# Fitting a minibinder to a glutaredoxin from Gelidium

A cysteine sits at the end of a loop on this glutaredoxin from Gelidium, just before a helix that begins with an isoleucine and a tyrosine. Lysines and acidic side chains surround this patch, which is the site for a 65-residue minibinder. All structures and outcomes here come from computation, not from experiment.

Target sequence: MNIDNIINNYAIVIFIKGEASNPKCIYSVKVIDILNELNVPYKAINILCSPGMKEELKTYSNWPTIPQIYIDGEFIGGVDIITEMYYKKELQEILEVLLNS

Starting binder: PPPSPGELLRRLLIEFLETSAPGYREKHPEKFAEFVERIEALRDSDDFDALDDLDDEAFEIAREA

Structure prediction before any mutation:
């Protein structure tokens, strides 16, 4: 899978375990819940469909966990960082600028 | 202050089980307590593979409930 191509074709990309409608881990559920609460469009990629994608993403982002969230082609963080940004209202500010520009 | 990674995981796992497997805590109080202790043991850990495994197990519990 070509990570660069995916993250540059969509404003918000999340790499999760499972599908957005049926996530397969708790961390993925949390990220999806945050984005759905904010009512923003996003592209969800199921890393379970491609053996080795988890390790490829860890290398690409230098980040050890799934899910991984990319906004405007940039790696933003995992579940812990995104949750913190959401509580601080920083995520909402970034997405408002991105989606209302 | 922002929660530590382990504190966040504990919060998320308990919340998930309560919403996705209601009644598991009451039906299996000893197993639930043991599971929570495993979460707490990883609270300040950098062992992300262990956290990933614990996440998978929590999801299995909810599916089987």
């Amino acid at each position: 899978m070509n990570i660069d191509n995916i993250i540059n074709n969509y404003a918000i990309v999340i790499f999760i375990k499972g599908e957005a409608s049926n996530p397969k881990c708790i961390y993925s559920v949390k990220v999806i819940d945050i984005l759905n609460e904010l009512n923003v469009p996003y592209k969800a990629i199921n890393i379970l469909c491609s053996p080795g994608m988890k390790e490829e993403l860890k290398t690409y982002s230098n980040w050890p966990t799934i899910p991984q969230i990319y906004i405007d082609g940039e790696f933003i963080g995992g579940v812990d960082i995104i949750t913190e940004m959401y509580y601080k209202k920083e995520l909402q500010e970034i997405l408002e600028v991105l989606l209302n520009s | 202050p922002p929660p530590s990674p382990g504190e966040l995981l504990r919060r998320l796992l308990i919340e998930f089980l309560e919403t996705s497997a209601p009644g598991y805590r009451e039906k299996h109080p000893e197993k639930f307590a043991e599971f929570v202790e495993r979460i707490e043991a990883l609270r300040d850990s950098d062992d992300f593979d262990a956290l990933d495994d614990l996440d998978d197990e929590a999801f299995e519990i909810a599916r089987e409930a």

The binder meets the target with its first and third helices. Each trial mutates the binder and compares it with the reference, the best design so far.

## Trial 1: Isoleucine in place of Phe59

The predicted effect is negative. In the reference, Phe59 on the binder's third helix lies against the target's Lys24, Cys25 and Ile26. With isoleucine, the binder has no reliable modelled position. A shorter, branched side chain probably cannot cover this stretch as a flat ring does.

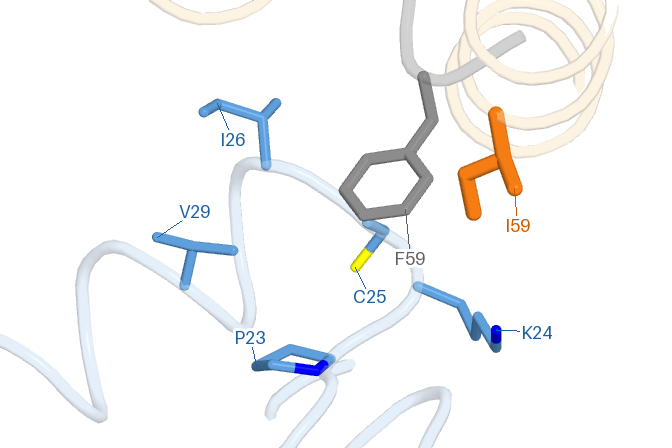
Isoleucine (orange) in place of Phe59 (gray), with target residues Pro23 to Ile26 and Val29 in blue. Here and below, any dashes link polar atoms that lie close in one sampled model; the discussion ignores those that don't recur across predictions.

## Trial 2: Tryptophan in place of Leu8

The predicted effect is neutral. Leu8, on the binder's first helix, rests on the target's Asp80 and Thr83, while tryptophan touches only Asp80. The extra bulk is tolerated but seems to add nothing, so leucine stays.

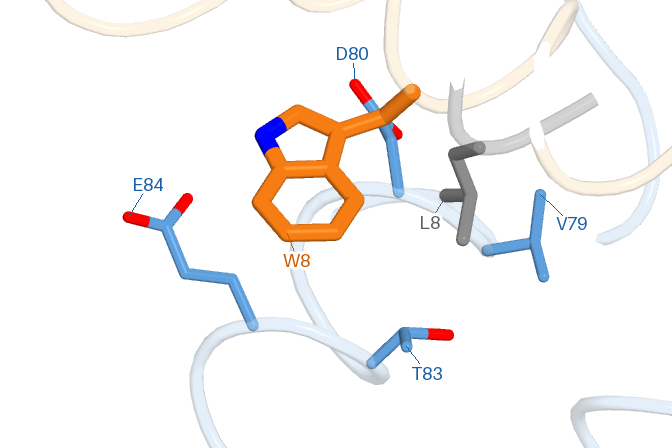
Tryptophan in place of Leu8, near the target's Asp80, Thr83 and Glu84.

## Trial 3: Methionine in place of Phe48

This mutation makes essentially no predicted difference. Methionine packs against the same target loop residues, Pro64 and Thr65, as the phenylalanine on the binder's third helix. A flexible nonpolar chain apparently serves as well as a ring here. The reference keeps Phe48.

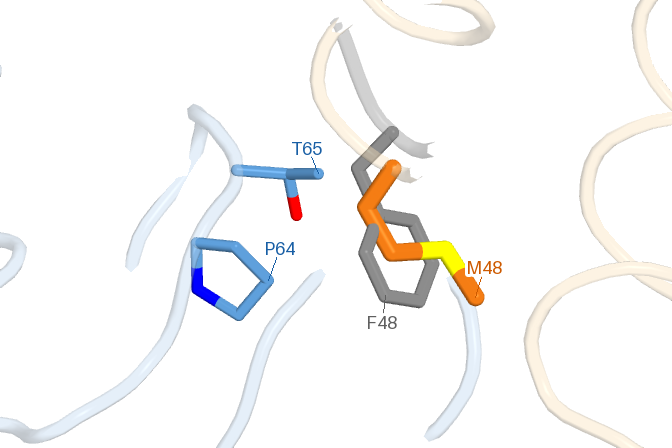
Methionine in place of Phe48, beside the target's Pro64 and Thr65.

## Trial 4: Glutamate in place of Asp55, leucine in place of Ala58

Together, these have a negative predicted effect. The binder's Asp55 sits against the target's Cys25 and hydrogen bonds to the backbone of Ile26 and Tyr27, while the binder's Ala58 touches Ile26. The variant cannot be placed with confidence.

Backbone NH groups at the start of a helix lack partners within that helix, and a short carboxylate is well suited to capping them. Glutamate may reach too far, or leucine may crowd the target's Ile26.

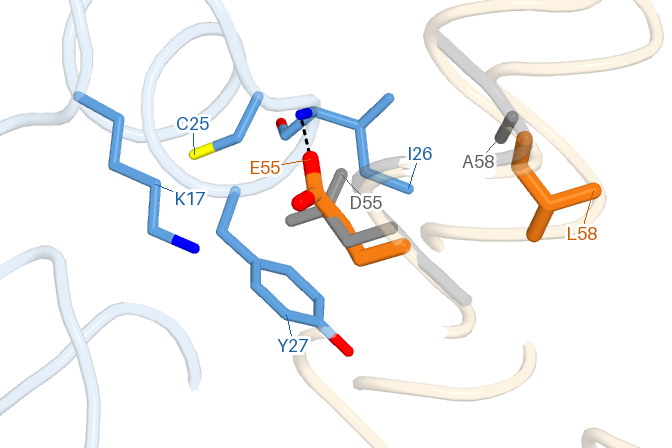
Glutamate in place of Asp55 and leucine in place of Ala58, with the target's Cys25, Ile26 and Tyr27.

## Trial 5: Tyrosine in place of Phe48, tyrosine in place of Asp55

The pair is negative in its predicted effect, and no dependable pose emerges. Binder position 48 gains a hydroxyl where it faced the target's Pro64 and Thr65, and position 55 trades its capping carboxylate for a bulky ring. Losing the cap is a plausible cause, though neither mutation is tested alone.

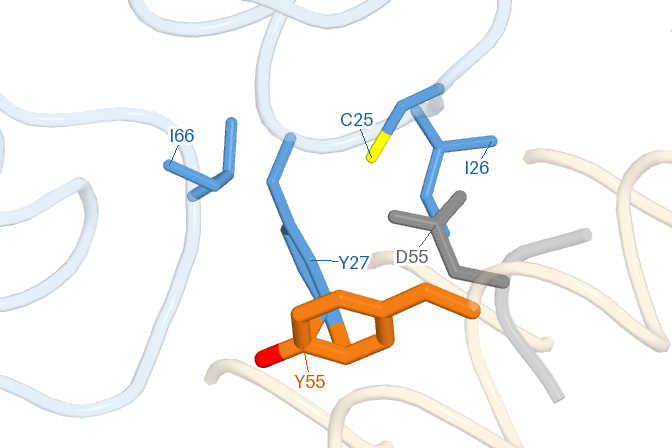
Tyrosine in place of Asp55, near the target's Cys25, Ile26, Tyr27 and Ile66.

## Trial 6: Aspartate in place of Leu13, glycine in place of Asp52

The predicted effect is negative. In the reference, the binder's Leu13 covers the target's Ile26, and the binder's Asp52 forms salt bridges with the target's Lys17 and Lys54. The variant's placement is uncertain. Aspartate brings charge to a nonpolar contact, while glycine removes the lysines' partner and tends to loosen a helix, so either could be responsible.

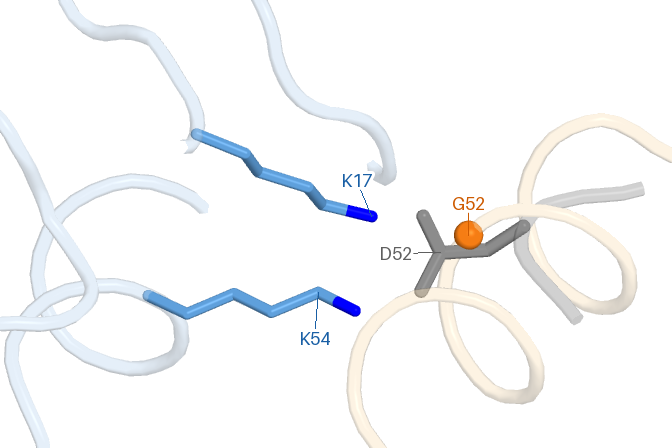
Glycine in place of Asp52, with the target's Lys17 and Lys54.

## Trial 7: Leucine in place of Asp52

Here the prediction shows a negative effect from a single mutation. Leucine suits a helix, but it cannot pair with the target's Lys17 and Lys54 as aspartate does, and the binder no longer finds a convincing pose. This suggests that the negative charge itself matters at position 52.

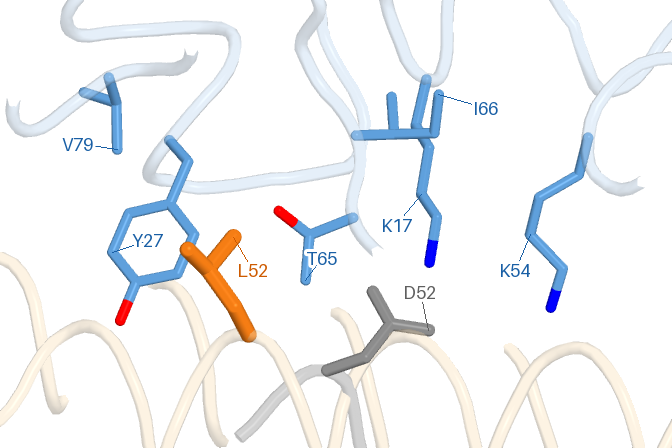
Leucine in place of Asp52, among target residues including Lys17, Lys54 and Thr65.

## Trial 8: Isoleucine in place of Leu12, tyrosine in place of Phe16

The predicted effect is positive, and this variant becomes the reference. Both mutations lie on the binder's first helix. Leu12 touched only the target's Lys30, whereas Ile12 also reaches Tyr27 and Val79. Tyr16 keeps the old ring's contact with the target's Ile26 and adds Val29. The binder's Leu9 also gains a backbone hydrogen bond to the target's Tyr27.

The helix appears to nestle more fully against nonpolar surface, though the credit cannot be divided between the mutations.

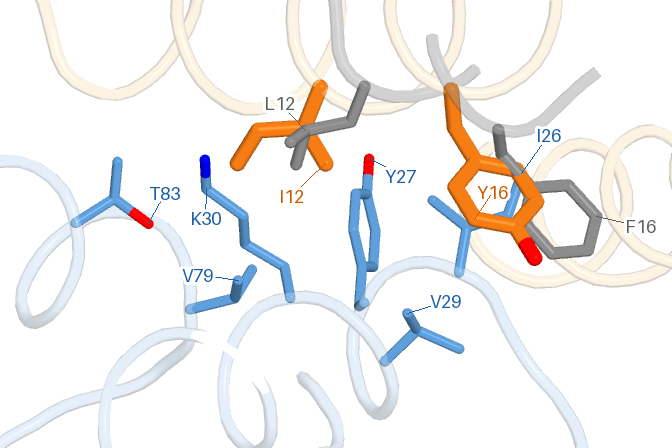
Isoleucine in place of Leu12 and tyrosine in place of Phe16, with the target's Ile26, Tyr27, Val29, Lys30 and Val79.

## Trial 9: Serine in place of Ile12, asparagine in place of Asp49, lysine in place of Ala58, methionine in place of Phe59

This set has a strongly negative predicted effect, leaving no credible pose. Serine is too small to match Ile12's packing, and asparagine cannot keep Asp49's salt bridge to the target's Lys58. Lysine adds charge where the binder's Ala58 only grazed the target's Ile26, and methionine removes the ring lying across the target's Pro23 to Ile26. Losing packing on both helices may explain the size of the drop.

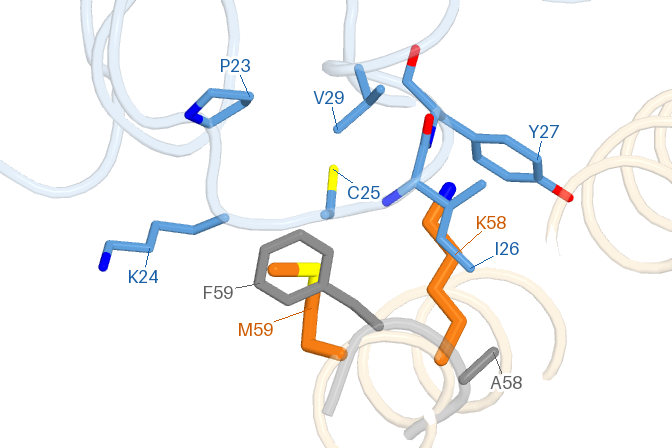
Methionine in place of Phe59 and lysine in place of Ala58, laid onto the earlier design's pose near the target's Pro23 to Tyr27.

## Trial 10: Valine in place of Pro2, phenylalanine in place of Leu13, tyrosine in place of Phe48, histidine in place of Asp52

The predicted effect is negative by a wide margin, and the binder's position is unresolved. Its Pro2, in a loop, only brushed the target's Lys88. The other mutations enlarge side chains facing the target's Ile26 and Tyr27 (position 13) and Pro64 and Thr65 (position 48), and remove the charge facing Lys17 and Lys54. That last loss fits trial 7 but need not be the whole cause.

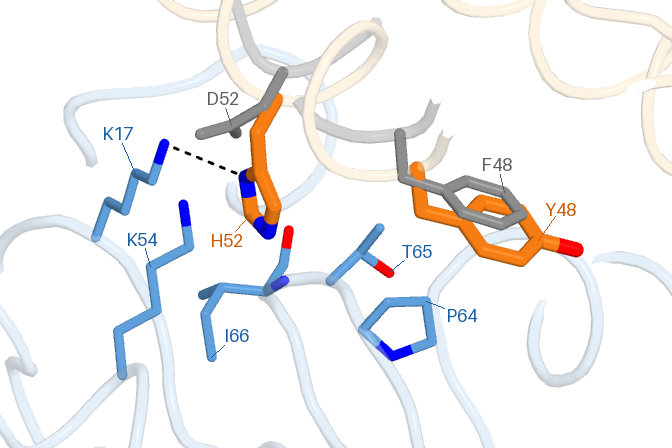
Histidine in place of Asp52 and tyrosine in place of Phe48, with the target's Lys17, Lys54, Pro64 and Thr65.

## Trial 11: Methionine in place of Leu13, arginine in place of Tyr16, tyrosine in place of Asp52, methionine in place of Phe59

A large negative effect is predicted, with no trustworthy pose. Binder residues 13, 16 and 59 all packed around the target's Ile26, and they become more flexible chains, one of them charged. Position 52 also loses its attraction to the target's lysines. No single mutation can be blamed.

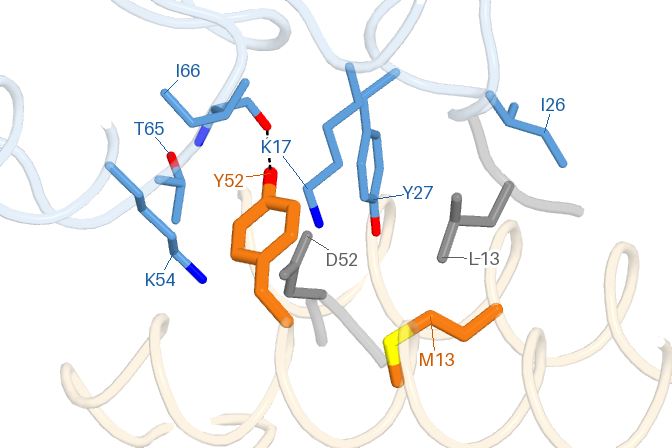
Tyrosine in place of Asp52 and methionine in place of Leu13, near the target's Lys17, Ile26, Tyr27 and Lys54.

## Trial 12: Tyrosine in place of Leu51

The predicted effect is positive, and Tyr51 joins the reference. Leu51, on the binder's third helix, packed against the target's Tyr27, which the new ring hardly reaches. Salt bridges also disappear, from the binder's Asp49 to the target's Lys58 and from the binder's Asp52 and Asp56 to the target's Lys17. The contacts do not explain this gain.

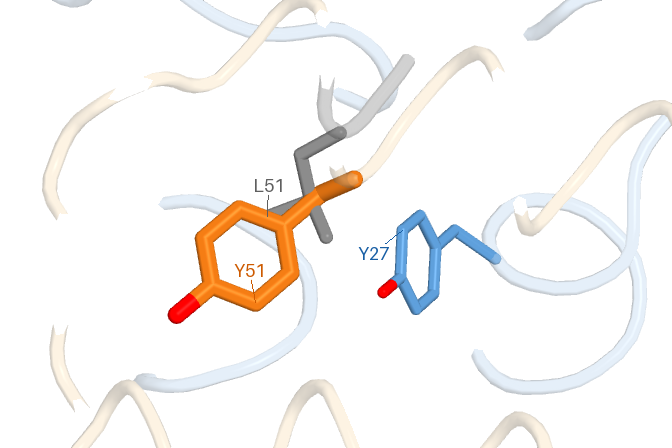
Tyrosine in place of Leu51, beside the target's Tyr27.

## Trial 13: Arginine in place of Leu9, glutamate in place of Leu13

These mutations are strongly negative in predicted effect. The binder's leucines covered the target's Ile26, Tyr27 and Asp80. Their replacements still touch Tyr27, with Arg9 forming a salt bridge to Asp80 and Glu13 a hydrogen bond to Tyr27. The binder's Glu15 and Asp52 also gain salt bridges, to the target's Lys30 and Lys17 respectively.

However, position 13 leaves the target's Ile26, and the backbone hydrogen bonds linking binder residues 9 and 55 to the target's Tyr27 are lost. The new charge pairs probably cannot repay the cost of putting charged groups on a nonpolar patch.

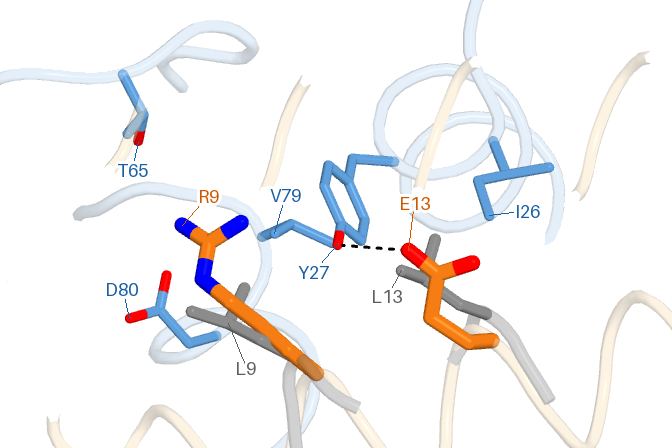
Arginine in place of Leu9 and glutamate in place of Leu13, with the target's Ile26, Tyr27 and Asp80.

## Trial 14: Proline in place of Tyr16, arginine in place of Phe59

The predicted effect is sharply negative, and the binder cannot be positioned reliably. Both of the binder rings that flanked the target's Ile26 are gone. Proline may also disrupt the first helix, while arginine brings positive charge close to the target's Lys24.

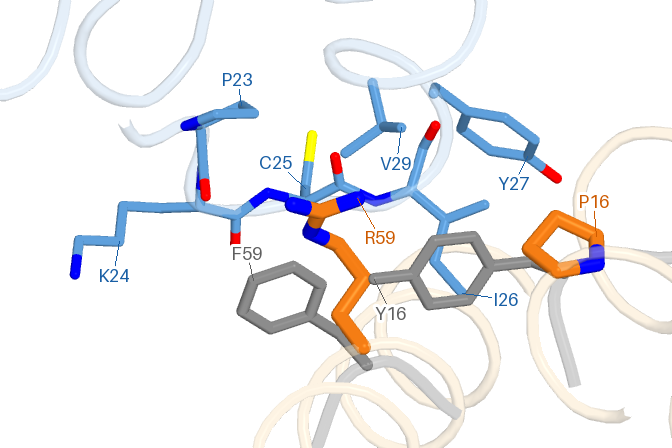
Arginine in place of Phe59 and proline in place of Tyr16, laid onto the earlier design's pose near the target's Lys24, Ile26 and Val29.

## Trial 15: Alanine in place of Leu8, alanine in place of Ile12, aspartate in place of Tyr16, glutamate in place of Asp55

The combination has a large negative predicted effect and yields no firm pose. The alanines shrink side chains that met the target's Asp80 and Glu84 (position 8) and Tyr27, Lys30 and Val79 (position 12). Aspartate puts charge where Tyr16 covered the target's Ile26 and Val29, and glutamate lengthens the helix cap. Several losses probably add up.

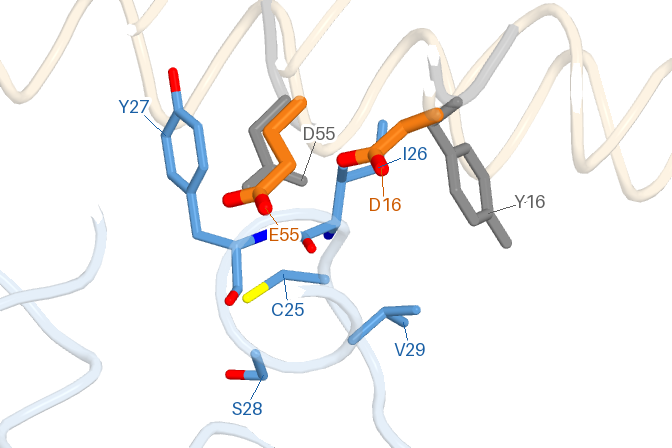
Glutamate in place of Asp55 and aspartate in place of Tyr16, laid onto the earlier design's pose beside the target's Cys25 to Val29.

## Trial 16: Isoleucine in place of Leu8, tyrosine in place of Phe32, isoleucine in place of Ala62, serine in place of Ala65

The predicted effect is strongly positive, and all four mutations enter the reference. Ile8 keeps leucine's contacts with the target's Asp80 and Glu84 and adds Thr83. On the third helix, Ile62 reaches the target's Ile26, with which alanine had no steady contact. Binder positions 32, on the second helix, and 65, at the tail, have no lasting target contact before or after.

Elsewhere, the binder's Glu15 gains a salt bridge to the target's Lys30, while Tyr16 now lies against that lysine and hydrogen bonds to the target's Asp33. Fuller packing with polar contacts at its edge is a plausible explanation, but no mutation is isolated.

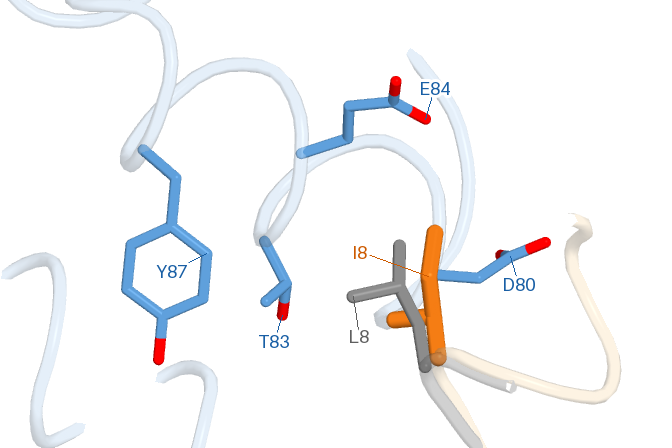
Isoleucine in place of Leu8, with the target's Asp80, Thr83, Glu84 and Tyr87.

## Trial 17: Leucine in place of Glu15, tryptophan in place of Tyr16

The pair's predicted effect is strongly negative. Leu15 loses the salt bridge to the target's Lys30 and makes no steady contact. Trp16 still covers the target's Ile26 and Val29, but lacks tyrosine's contact with Lys30 and hydrogen bond to Asp33. The binder's Ile8 and Ile12 also pull away from the target's Glu84 and Lys30, respectively.

The binder's Asp49 and Asp56 regain their salt bridges, which apparently cannot make up for the looser fit of the first helix.

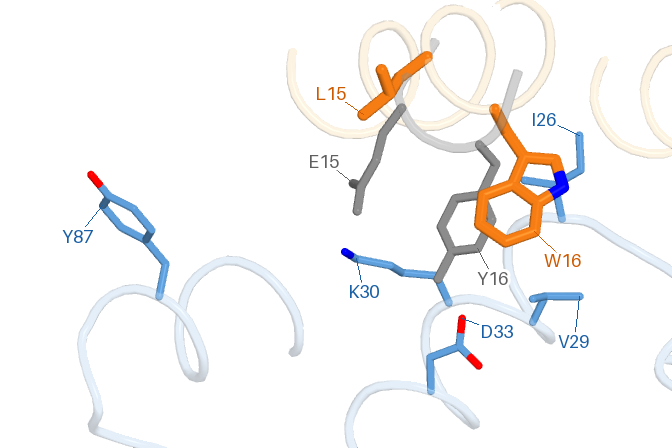
Tryptophan in place of Tyr16 and leucine in place of Glu15, with the target's Ile26, Val29, Lys30 and Asp33.

## The resulting design

The best design is the one from trial 16, which also carries the mutations from trials 8 and 12. It is predicted to be far better than the start, and its interface is modelled with confidence.

Final binder: PPPSPGEILRRILIEYLETSAPGYREKHPEKYAEFVERIEALRDSDDFDAYDDLDDEAFEIIRES

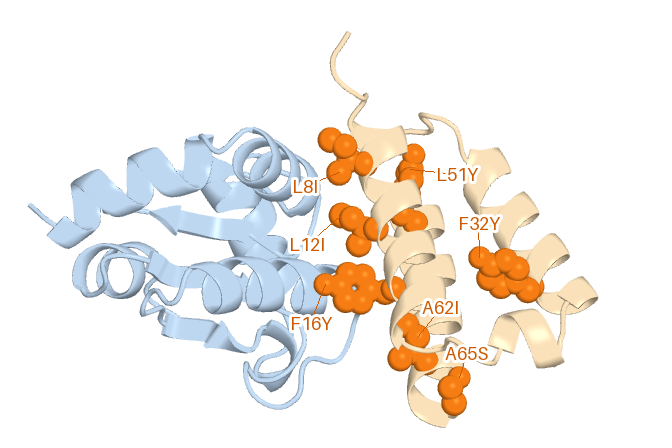
The final complex, with the target in pale blue, the binder in pale orange and side chains that differ from the start as orange spheres.

## What this target wants from a binder

The predictions favor nonpolar cover around the target's Ile26 and Tyr27, supplied by the binder's Leu9, Ile12, Leu13, Tyr16, Phe59 and Ile62. Ile8 extends this packing to the target's Asp80, Thr83 and Glu84. Position 48 accepts phenylalanine or methionine against the target's Pro64 and Thr65. Tyrosine is preferred to leucine at 51, for reasons that remain unclear.

They also favor well-placed polar groups on the binder: Asp55 capping the target's helix, Asp52 facing Lys17 and Lys54, Glu15 paired with Lys30, and the Tyr16 hydroxyl reaching Asp33. Of these, only Asp52 is tested by a single mutation.

The computed results argue against giving up the ring at 59 or the charge at 52 and, less directly, against enlarging residue 55 or putting charged or tiny side chains in the nonpolar patch. Extra salt bridges do not appear to compensate for lost packing and hydrogen bonds around the target's Ile26, Tyr27 and Lys30.